Scientist: What is the target?

Colleague: The arginine repressor from Bacilli, or possibly one domain of it.

Scientist: And the site?

Colleague: Mostly a surface of strands, with adjoining loops and part of a helix. All the structures and binding effects we discuss are computed, not measured.

Scientist: Here is the target sequence: MKKSERLDLIKKIVLSHDIETQHELLALLKEQGLELTQATISRDMNEIGIVKIPSGSGPYIYGLSQDSGKKITQRPLSIRSSILSISEKNQGLKQHLYLKVVPGNAMVMKRYLYTDFAERIFGVIEDDDSILLLAKTEADADYIRDEVSRWVTNKSS

And the starting design, a 65-residue helical minibinder: SGEREEKREEAIIQILKFLLEEYKKATKDDKELVFERFKFVAKKAKGNKEAAELFKEFMKLRKKQ

In silico complex, binder last:
């Protein structure tokens, strides 16, 4: 199966099922005759732009970001709501932000942070649910913190 | 691929070096936060010799503090 056909199948399954984990996604793909390693599915999901989004009354499930298409020019509001908290400014490490995100969304959020703030970022390191961002300067970190703080999900409570 | 992993490890090493220097400058009230961030980054480079040396250097600094 060609890579483009594989990616399209993955998109189709994600759009038609409520999927919480990579194991569930791999099982659905196996039912369609496609066996992938976790390494391959992880790369494919990142390339497609698959993120975890809220399901109305249930856990977070896989979905597509709004800017995964070629003509999307606006960053989707759902990825911004993936940021759960942002560290307060610390005088001992003025250039850093430490973000907690919806588990599974850190890598896509890292991509969007670079999209918005590339010229201000020294580096970004992520875990499954956490991001450490180092800005080039204190002023850059302050700018990014101000912008990102408007995205924090708990503000809607 | 291996090239992307090598670039990521190089970036991790640069960040660890930055955090080590910030630790030296930090007041005692802030040093624990800097160490927490250092540990977060260091976990992403398990098996890297240079990261292990930076971690050893950090621990020597903490013992002298």
């Amino acid at each position: 199966m060609k890579k483009s056909e594989r990616l399209d199948l993955i998109k189709k399954i994600v759009l038609s099922h409520d999927i919480e984990t990579q194991h569930e996604l791999l099982a659905l793909l196996k039912e369609q005759g496609l066996e992938l390693t976790q390494a391959t599915i992880s790369r494919d999901m990142n390339e497609i732009g698959i993120v975890k989004i809220p399901s109305g009354s249930g856990p977070y499930i896989y979905g597509l970001s709004q800017d995964s298409g070629k003509k999307i020019t606006q960053r989707p509001l759902s990825i911004r709501s993936s940021i759960l908290s942002i560290s307060e400014k610390n005088q001992g490490l003025k250039q850093h932000l430490y973000l907690k995100v919806v588990p599974g969304n850190a890598m896509v959020m890292k991509r969007y942070l670079y999209t918005d703030f590339a010229e201000r970022i020294f580096g970004v390191i992520e875990d499954d649910d956490s991001i450490l961002l180092l800005a080039k300067t204190e002023a850059d970190a302050d700018y990014i913190r101000d912008e990102v703080s408007r995205w924090v999900t708990n503000k809607s409570s | 691929s291996g090239e992307r992993e090598e670039k990521r490890e190089e970036a991790i090493i640069q960040i660890l070096k930055f955090l080590l220097e910030e630790y030296k400058k930090a007041t005692k009230d802030d040093k624990e936060l800097v160490f927490e961030r250092f540990k977060f980054v260091a976990k992403k480079a398990k098996g890297n010799k240079e990261a292990a040396e930076l971690f050893k250097e950090f621990m020597k600094l903490r013992k002298k503090q």

Does R37H in the binder disrupt its association with the target?

Colleague: Yes, association is predicted to be severely disrupted. R37, on the binder's second helix, lies against target L93, H96, Y98 and L132 and hydrogen-bonds to H96. With histidine, no reliable binding arrangement emerges. The shorter side chain may be unable to span that patch.

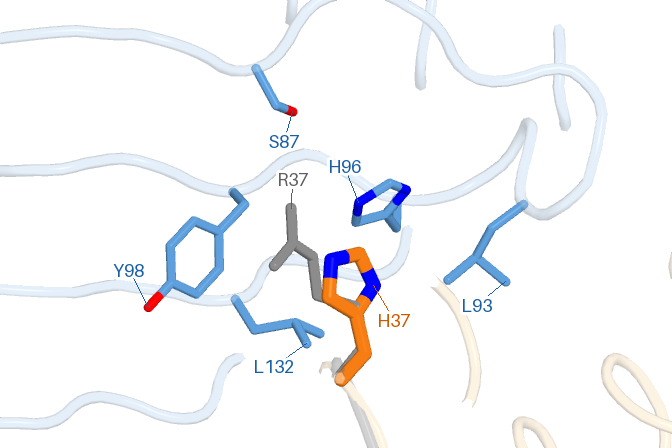
R37H overlaid on the earlier pose near target L93, H96, Y98 and L132, with the old side chain gray, the new one orange and target residues blue. Here and below, any dashes link polar atoms that lie close in one sampled model; only those that persist from model to model count as bonds in the text.

Scientist: What is the expected affinity change for the variant with R8W, I12L, D30K and V34H?

Colleague: A large decrease. On the first helix, W8 trades a salt bridge with target E126 for contact with F122, G123, I125 and L134, while L12 only grazes I125. K30 loses aspartate's hydrogen bond to the target G92 backbone, and H34 makes no lasting contact. The binder shifts, so tryptophan may be displacing binder I15, though no replacement is isolated.

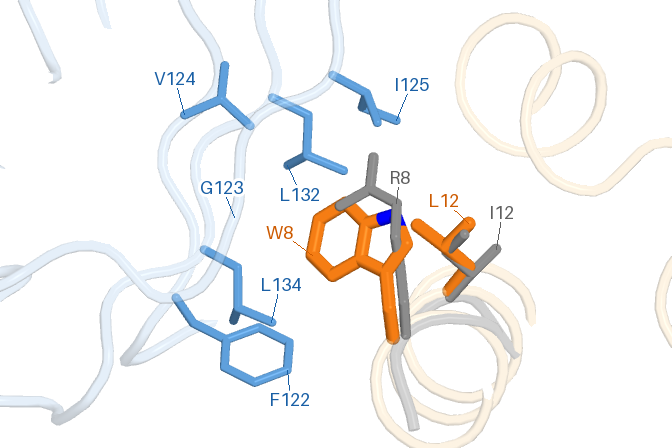
R8W and I12L near target F122, G123, I125 and L134, with the old binder overlaid on the new pose.

Scientist: Consider R37Q. Does it raise, lower or preserve binding?

Colleague: It lowers predicted binding sharply, leaving no dependable model of the complex. Glutamine can hydrogen-bond, but probably lacks the size to cover target H96, Y98 and L132 as arginine does.

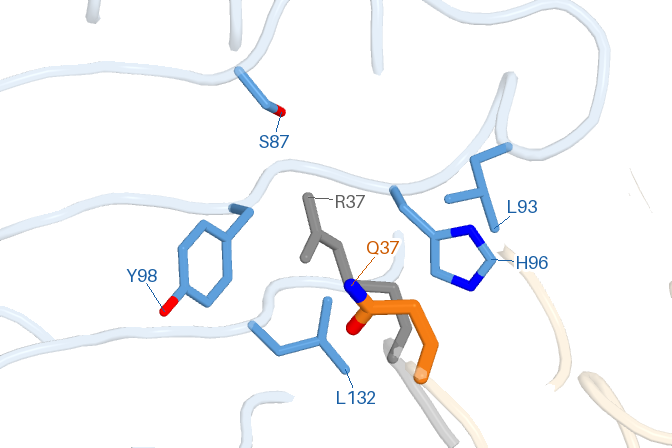
R37Q near target L93, H96, Y98 and L132.

Scientist: Do A11E and A52R disrupt association?

Colleague: No, they are predicted to promote it, and this variant becomes the current lead. Neither position, on the first and third helices respectively, holds contact with the target before or after, so the gain has no direct explanation. Elsewhere, binder F18 reaches target F122, and binder E22 leaves L93 to hydrogen-bond with H96.

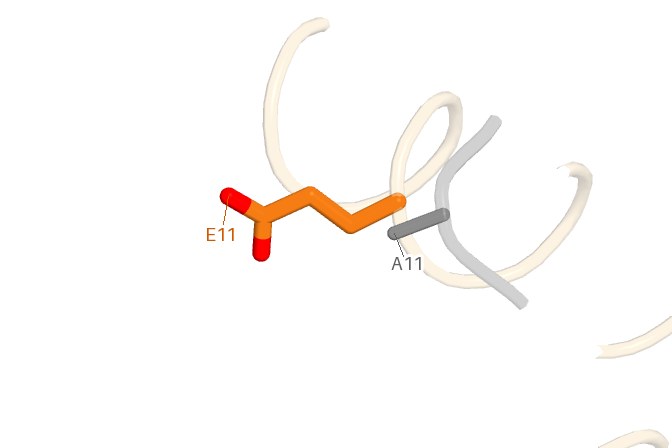
A11E, with no target residue close enough to be drawn.

Scientist: What affinity change is expected with F18T, E22D, V34F and F40R?

Colleague: A steep decrease, with no trustworthy pose. The variant removes the rings that meet target F122 and L134, from position 18, and Y98, I125 and L132, from position 40. It also shortens the partner of target H96 and adds bulk beside L93. Losing nonpolar cover is a plausible cause, but the effects can't be separated.

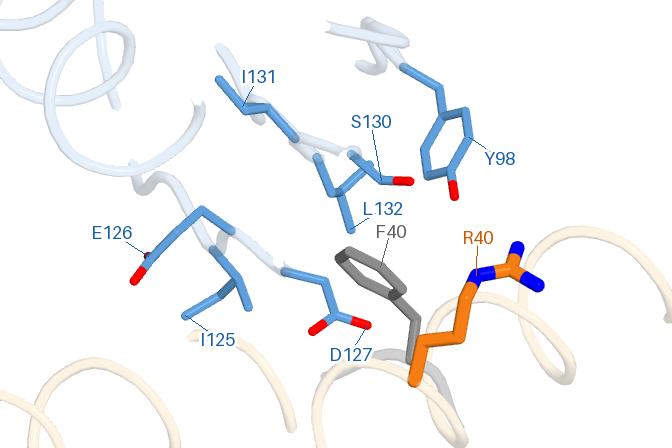
F40R overlaid on the earlier pose near target Y98, I125, D127 and L132.

Scientist: Take D30Y with V41N. Is binding raised, lowered or preserved?

Colleague: Greatly lowered in the prediction, which finds no convincing way to dock. In the current lead, D30 hydrogen-bonds to target N90 and touches L93, while V41 rests against I125. A big ring beside that loop or a polar amide against isoleucine could be responsible.

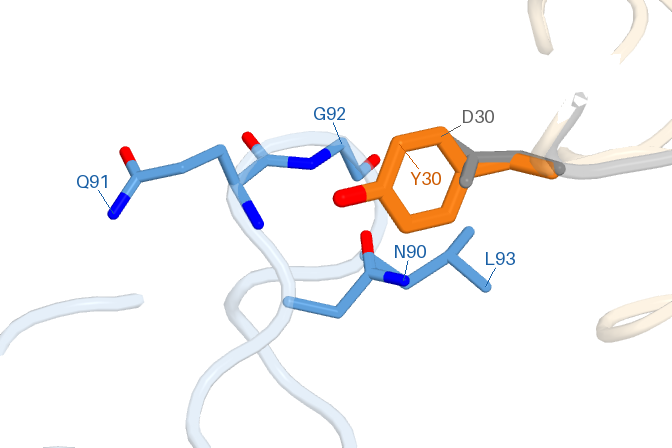
D30Y overlaid on the earlier pose near target N90, G92 and L93.

Scientist: Does K44Q disrupt association?

Colleague: No, predicted association improves, and this is now the current lead. Glutamine keeps the second helix's contact with target I125 but gives up lysine's salt bridge to D127 and hydrogen bond to the E126 backbone. Binder R8 now bonds to that backbone, and binder E11 forms a salt bridge with target K110. I infer that the first helix seats better, outweighing the loss.

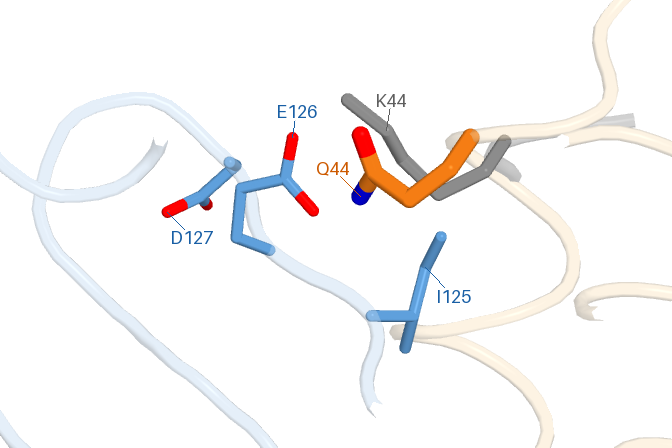
K44Q beside target I125, E126 and D127.

Scientist: What do we expect for affinity with E11W, D30T, L33Y and Q44Y?

Colleague: A large drop, and no credible bound structure. Binder E11 pairs with target K110 and hydrogen-bonds to Y114 and the V124 backbone, a network tryptophan cannot reproduce. That may matter, but the variant also alters residues touching target L93, at positions 30 and 33, and I125, at 44.

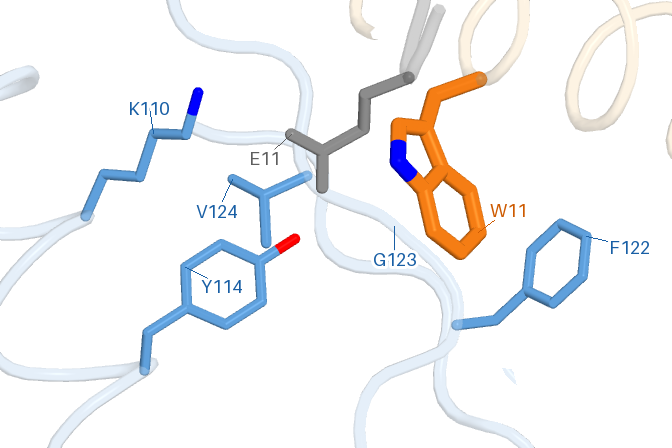
E11W near target K110, Y114, G123 and V124.

Scientist: Consider Q14H and F40Y. What happens to binding?

Colleague: It is predicted to fall. H14 loses glutamine's hydrogen bond to the target F122 backbone and hardly reaches that residue. Y40 gains hydrogen bonds with target D127 and S130 but lets go of I125 and E126. The new bonds apparently don't repay the losses.

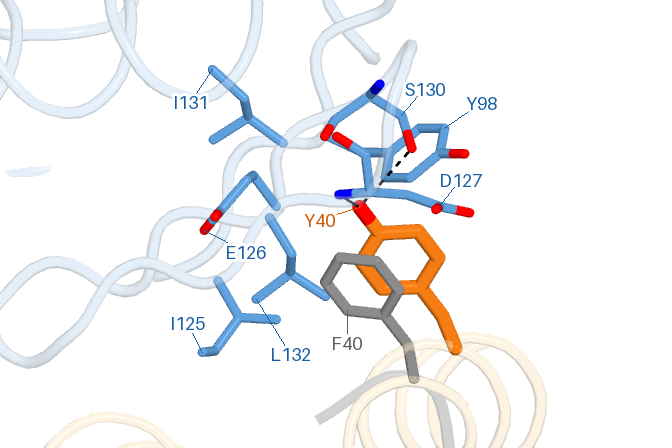
F40Y among target Y98, I125, D127, S130 and L132.

Scientist: Do Q14I and R37D disrupt association?

Colleague: Yes, strongly, according to the model. I14 still touches target F122, but its side chain cannot hydrogen-bond. D37 keeps arginine's neighbours and bonds to both target H96 and Y98, so its contacts don't explain the decline. Placing a short, charged group against a partly nonpolar patch may be costly.

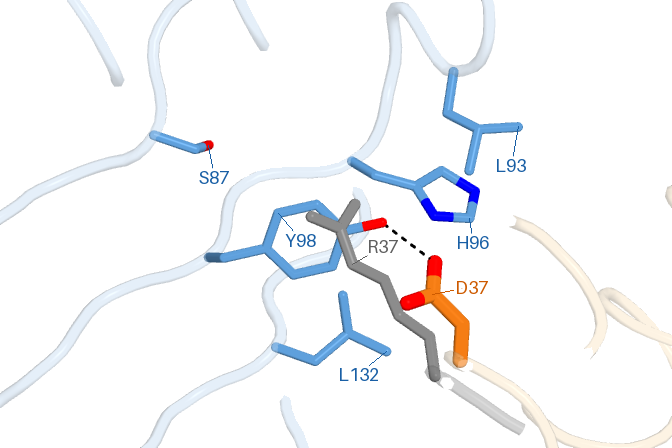
R37D near target H96, Y98 and L132.

Scientist: What is the expected affinity change for D30E, L33E, R37N and Q44V together?

Colleague: A major decrease. Both glutamates leave target L93 for Q91 and G92, where E33 bonds to the backbone. N37 loses the hydrogen bond to target H96, while V44 keeps I125 and adds D127. Polar loop contacts may be a poor exchange for covering leucine, though the change at 37 could suffice.

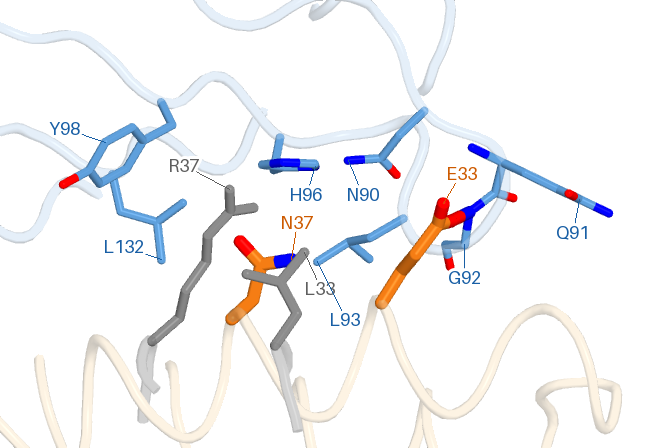
R37N and L33E near target Q91, G92, L93 and H96.

Scientist: Do Q14I, F40N, V41I and Q44S raise, lower or preserve binding?

Colleague: They lower predicted binding considerably. N40 only brushes target Y98, where phenylalanine spreads across to I125 and L132. S44 loses its hold on the target, and I14 again lacks the backbone bond. I41 adds target L132, but probably cannot make up for the missing ring.

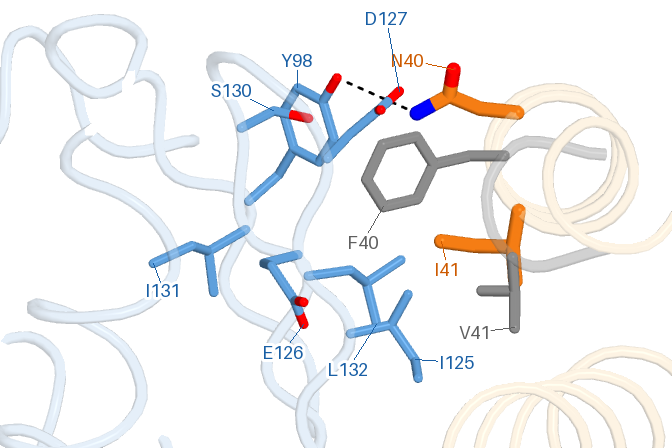
F40N and V41I near target Y98, I125 and L132.

Scientist: Is association disrupted by I12F, I15W, L33M and Q44L?

Colleague: Yes, heavily, in the prediction. F12 keeps target I125, W15 extends to L132 and L133, M33 adds N90 and H96, and L44 moves from I125 to D127. Meanwhile binder E11 loses its salt bridge to K110, and R8 its bond to the E126 backbone. The added bulk may push the first helix out of place.

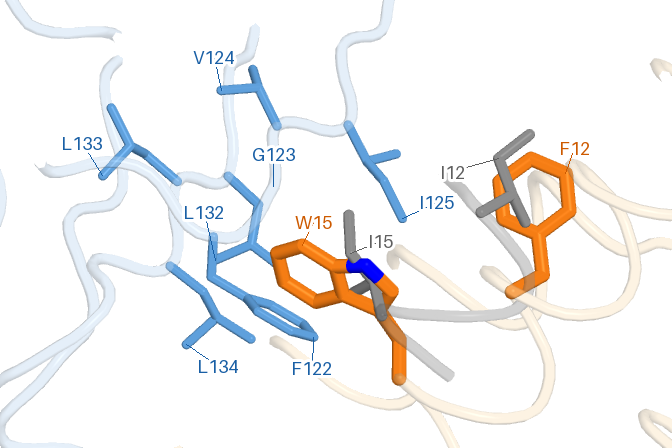
I15W and I12F near target G123, I125, L132 and L134.

Scientist: What affinity change is expected for Q14K, I15V, T27K and V34L?

Colleague: An increase, making this variant the current lead. K14 retains the bond to the target F122 backbone. The smaller V15 keeps I125 and L134 while releasing G123 and V124. L34 touches target L93 as valine does, and loop position 27 stays out of contact. Binder E11 now reaches I125, perhaps reflecting a closer fit, but no single replacement can take the credit.

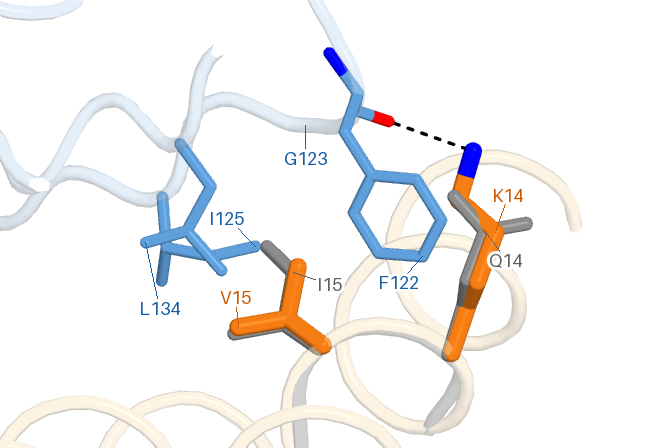
I15V and Q14K near target F122, I125 and L134, with the old binder overlaid on the new pose.

Scientist: Consider V15Y. Does it raise, lower or preserve binding?

Colleague: It lowers modelled binding sharply. Tyrosine touches more of the target and hydrogen-bonds to H96 and the L134 backbone. However, binder R37 loses H96 and binder F40 loses Y98. As with tryptophan, a large ring here seems to unsettle other contacts.

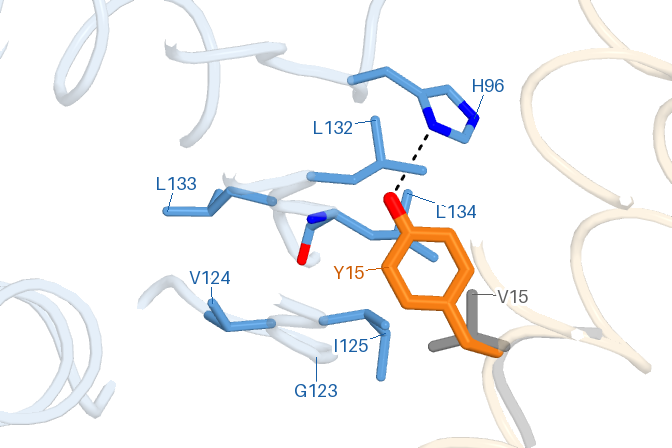
V15Y among target H96, I125, L132 and L134.

Scientist: Do F18I, L19I, L34T and F40M disrupt association?

Colleague: Yes, it is predicted to weaken. I18 keeps target F122 and L134, and I19 gains L93. T34 swaps L93 for a bond to the target G92 backbone. M40 retains only Y98 and E126, suggesting that a flexible chain covers this patch less well than a ring, though the other replacements may contribute.

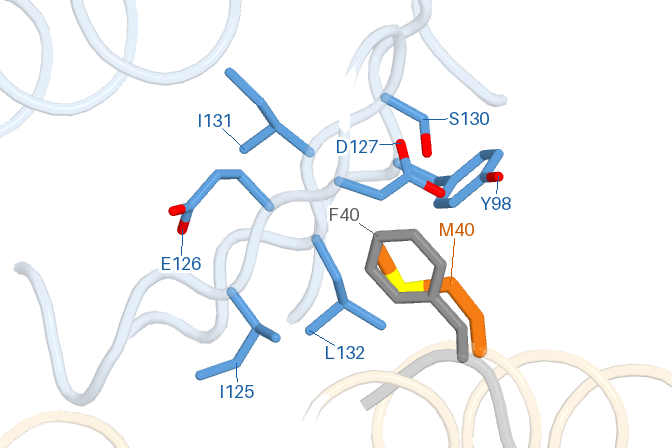
F40M near target Y98, I125, E126 and L132.

Scientist: What is the expected affinity change with E5R, E10K, V41A and K64Q?

Colleague: None to speak of, so the current lead stays. Positions 5, 10 and 64 have no sustained contact with the target either way. A41 still touches target I125, so a small nonpolar group appears sufficient.

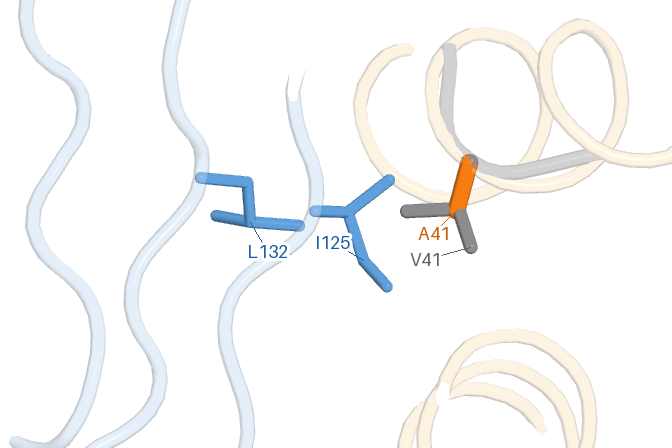
V41A beside target I125 and L132.

Scientist: And L33D: is binding raised, lowered or preserved?

Colleague: Lowered, the prediction says. Aspartate exchanges leucine's contact with target L93 for a hydrogen bond to N90. Binder D30 also loses L93, and binder E22 loses H96. Nonpolar contact with this loop seems worth more than the new bond.

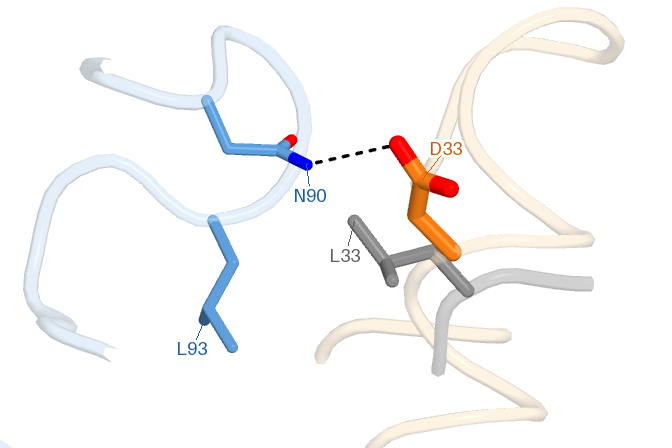
L33D beside target N90 and L93.

Scientist: Does R37Y disrupt association?

Colleague: No, predicted association is essentially unaffected, and the current lead keeps its place. Tyrosine loses the hydrogen bond to target H96 but lies against H96, Y98 and L132. Given the histidine and glutamine results, reach and broad coverage probably matter more here than positive charge.

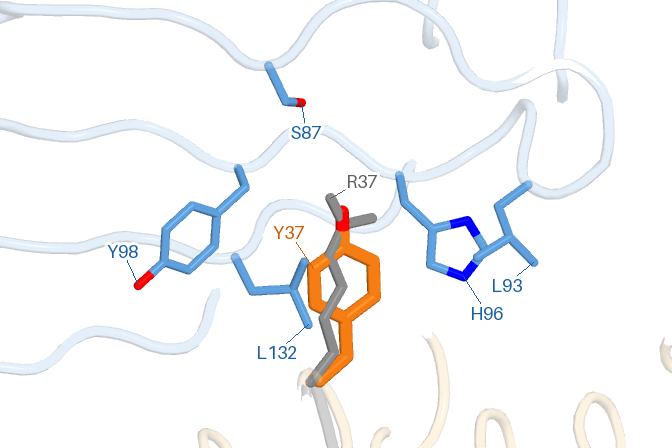
R37Y near target H96, Y98 and L132.

Scientist: Which design comes out best overall?

Colleague: The one carrying A11E, Q14K, I15V, T27K, V34L, K44Q and A52R. It is predicted to bind far better than the start, with a confidently modelled interface.

Its sequence is: SGEREEKREEEIIKVLKFLLEEYKKAKKDDKELLFERFKFVAKQAKGNKEARELFKEFMKLRKKQ

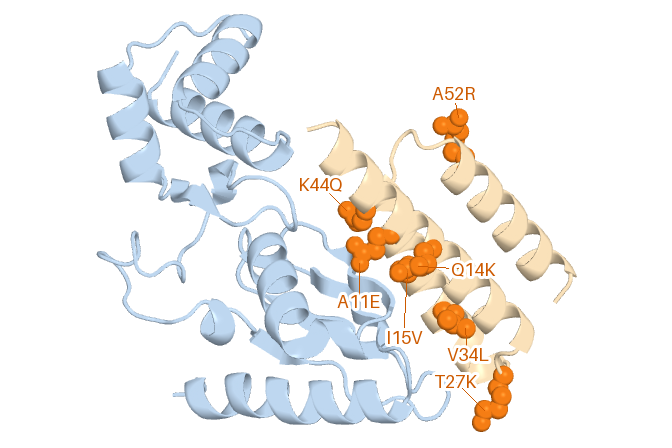
The final complex, with the target pale blue, the binder pale orange and side chains that differ from the start as orange spheres.

Scientist: So what does this target want from a binder?

Colleague: The predictions favor nonpolar cover of its strands, edged by polar contacts. They favor phenylalanine at binder position 40, over target Y98, I125 and L132, and a large side chain at 37, arginine or tyrosine, against H96 and L132. Valine or isoleucine suits 15, facing I125 and L134, with F18 nearby on F122. A small nonpolar residue suffices at 41, and leucines at 33 and 34 cover target L93.

Around that core, the best design has binder R8 pairing with target E126, E11 with K110 and Y114, K14 with the F122 backbone, and E22 with H96. At 44, glutamine is favored over lysine.

The predictions argue against large rings at 15, shorter polar residues at 37 and acids at 33. Replacing F40 also fares poorly, though only ever alongside other changes. Extra contacts or hydrogen bonds are not favored when they cost the binder its existing fit.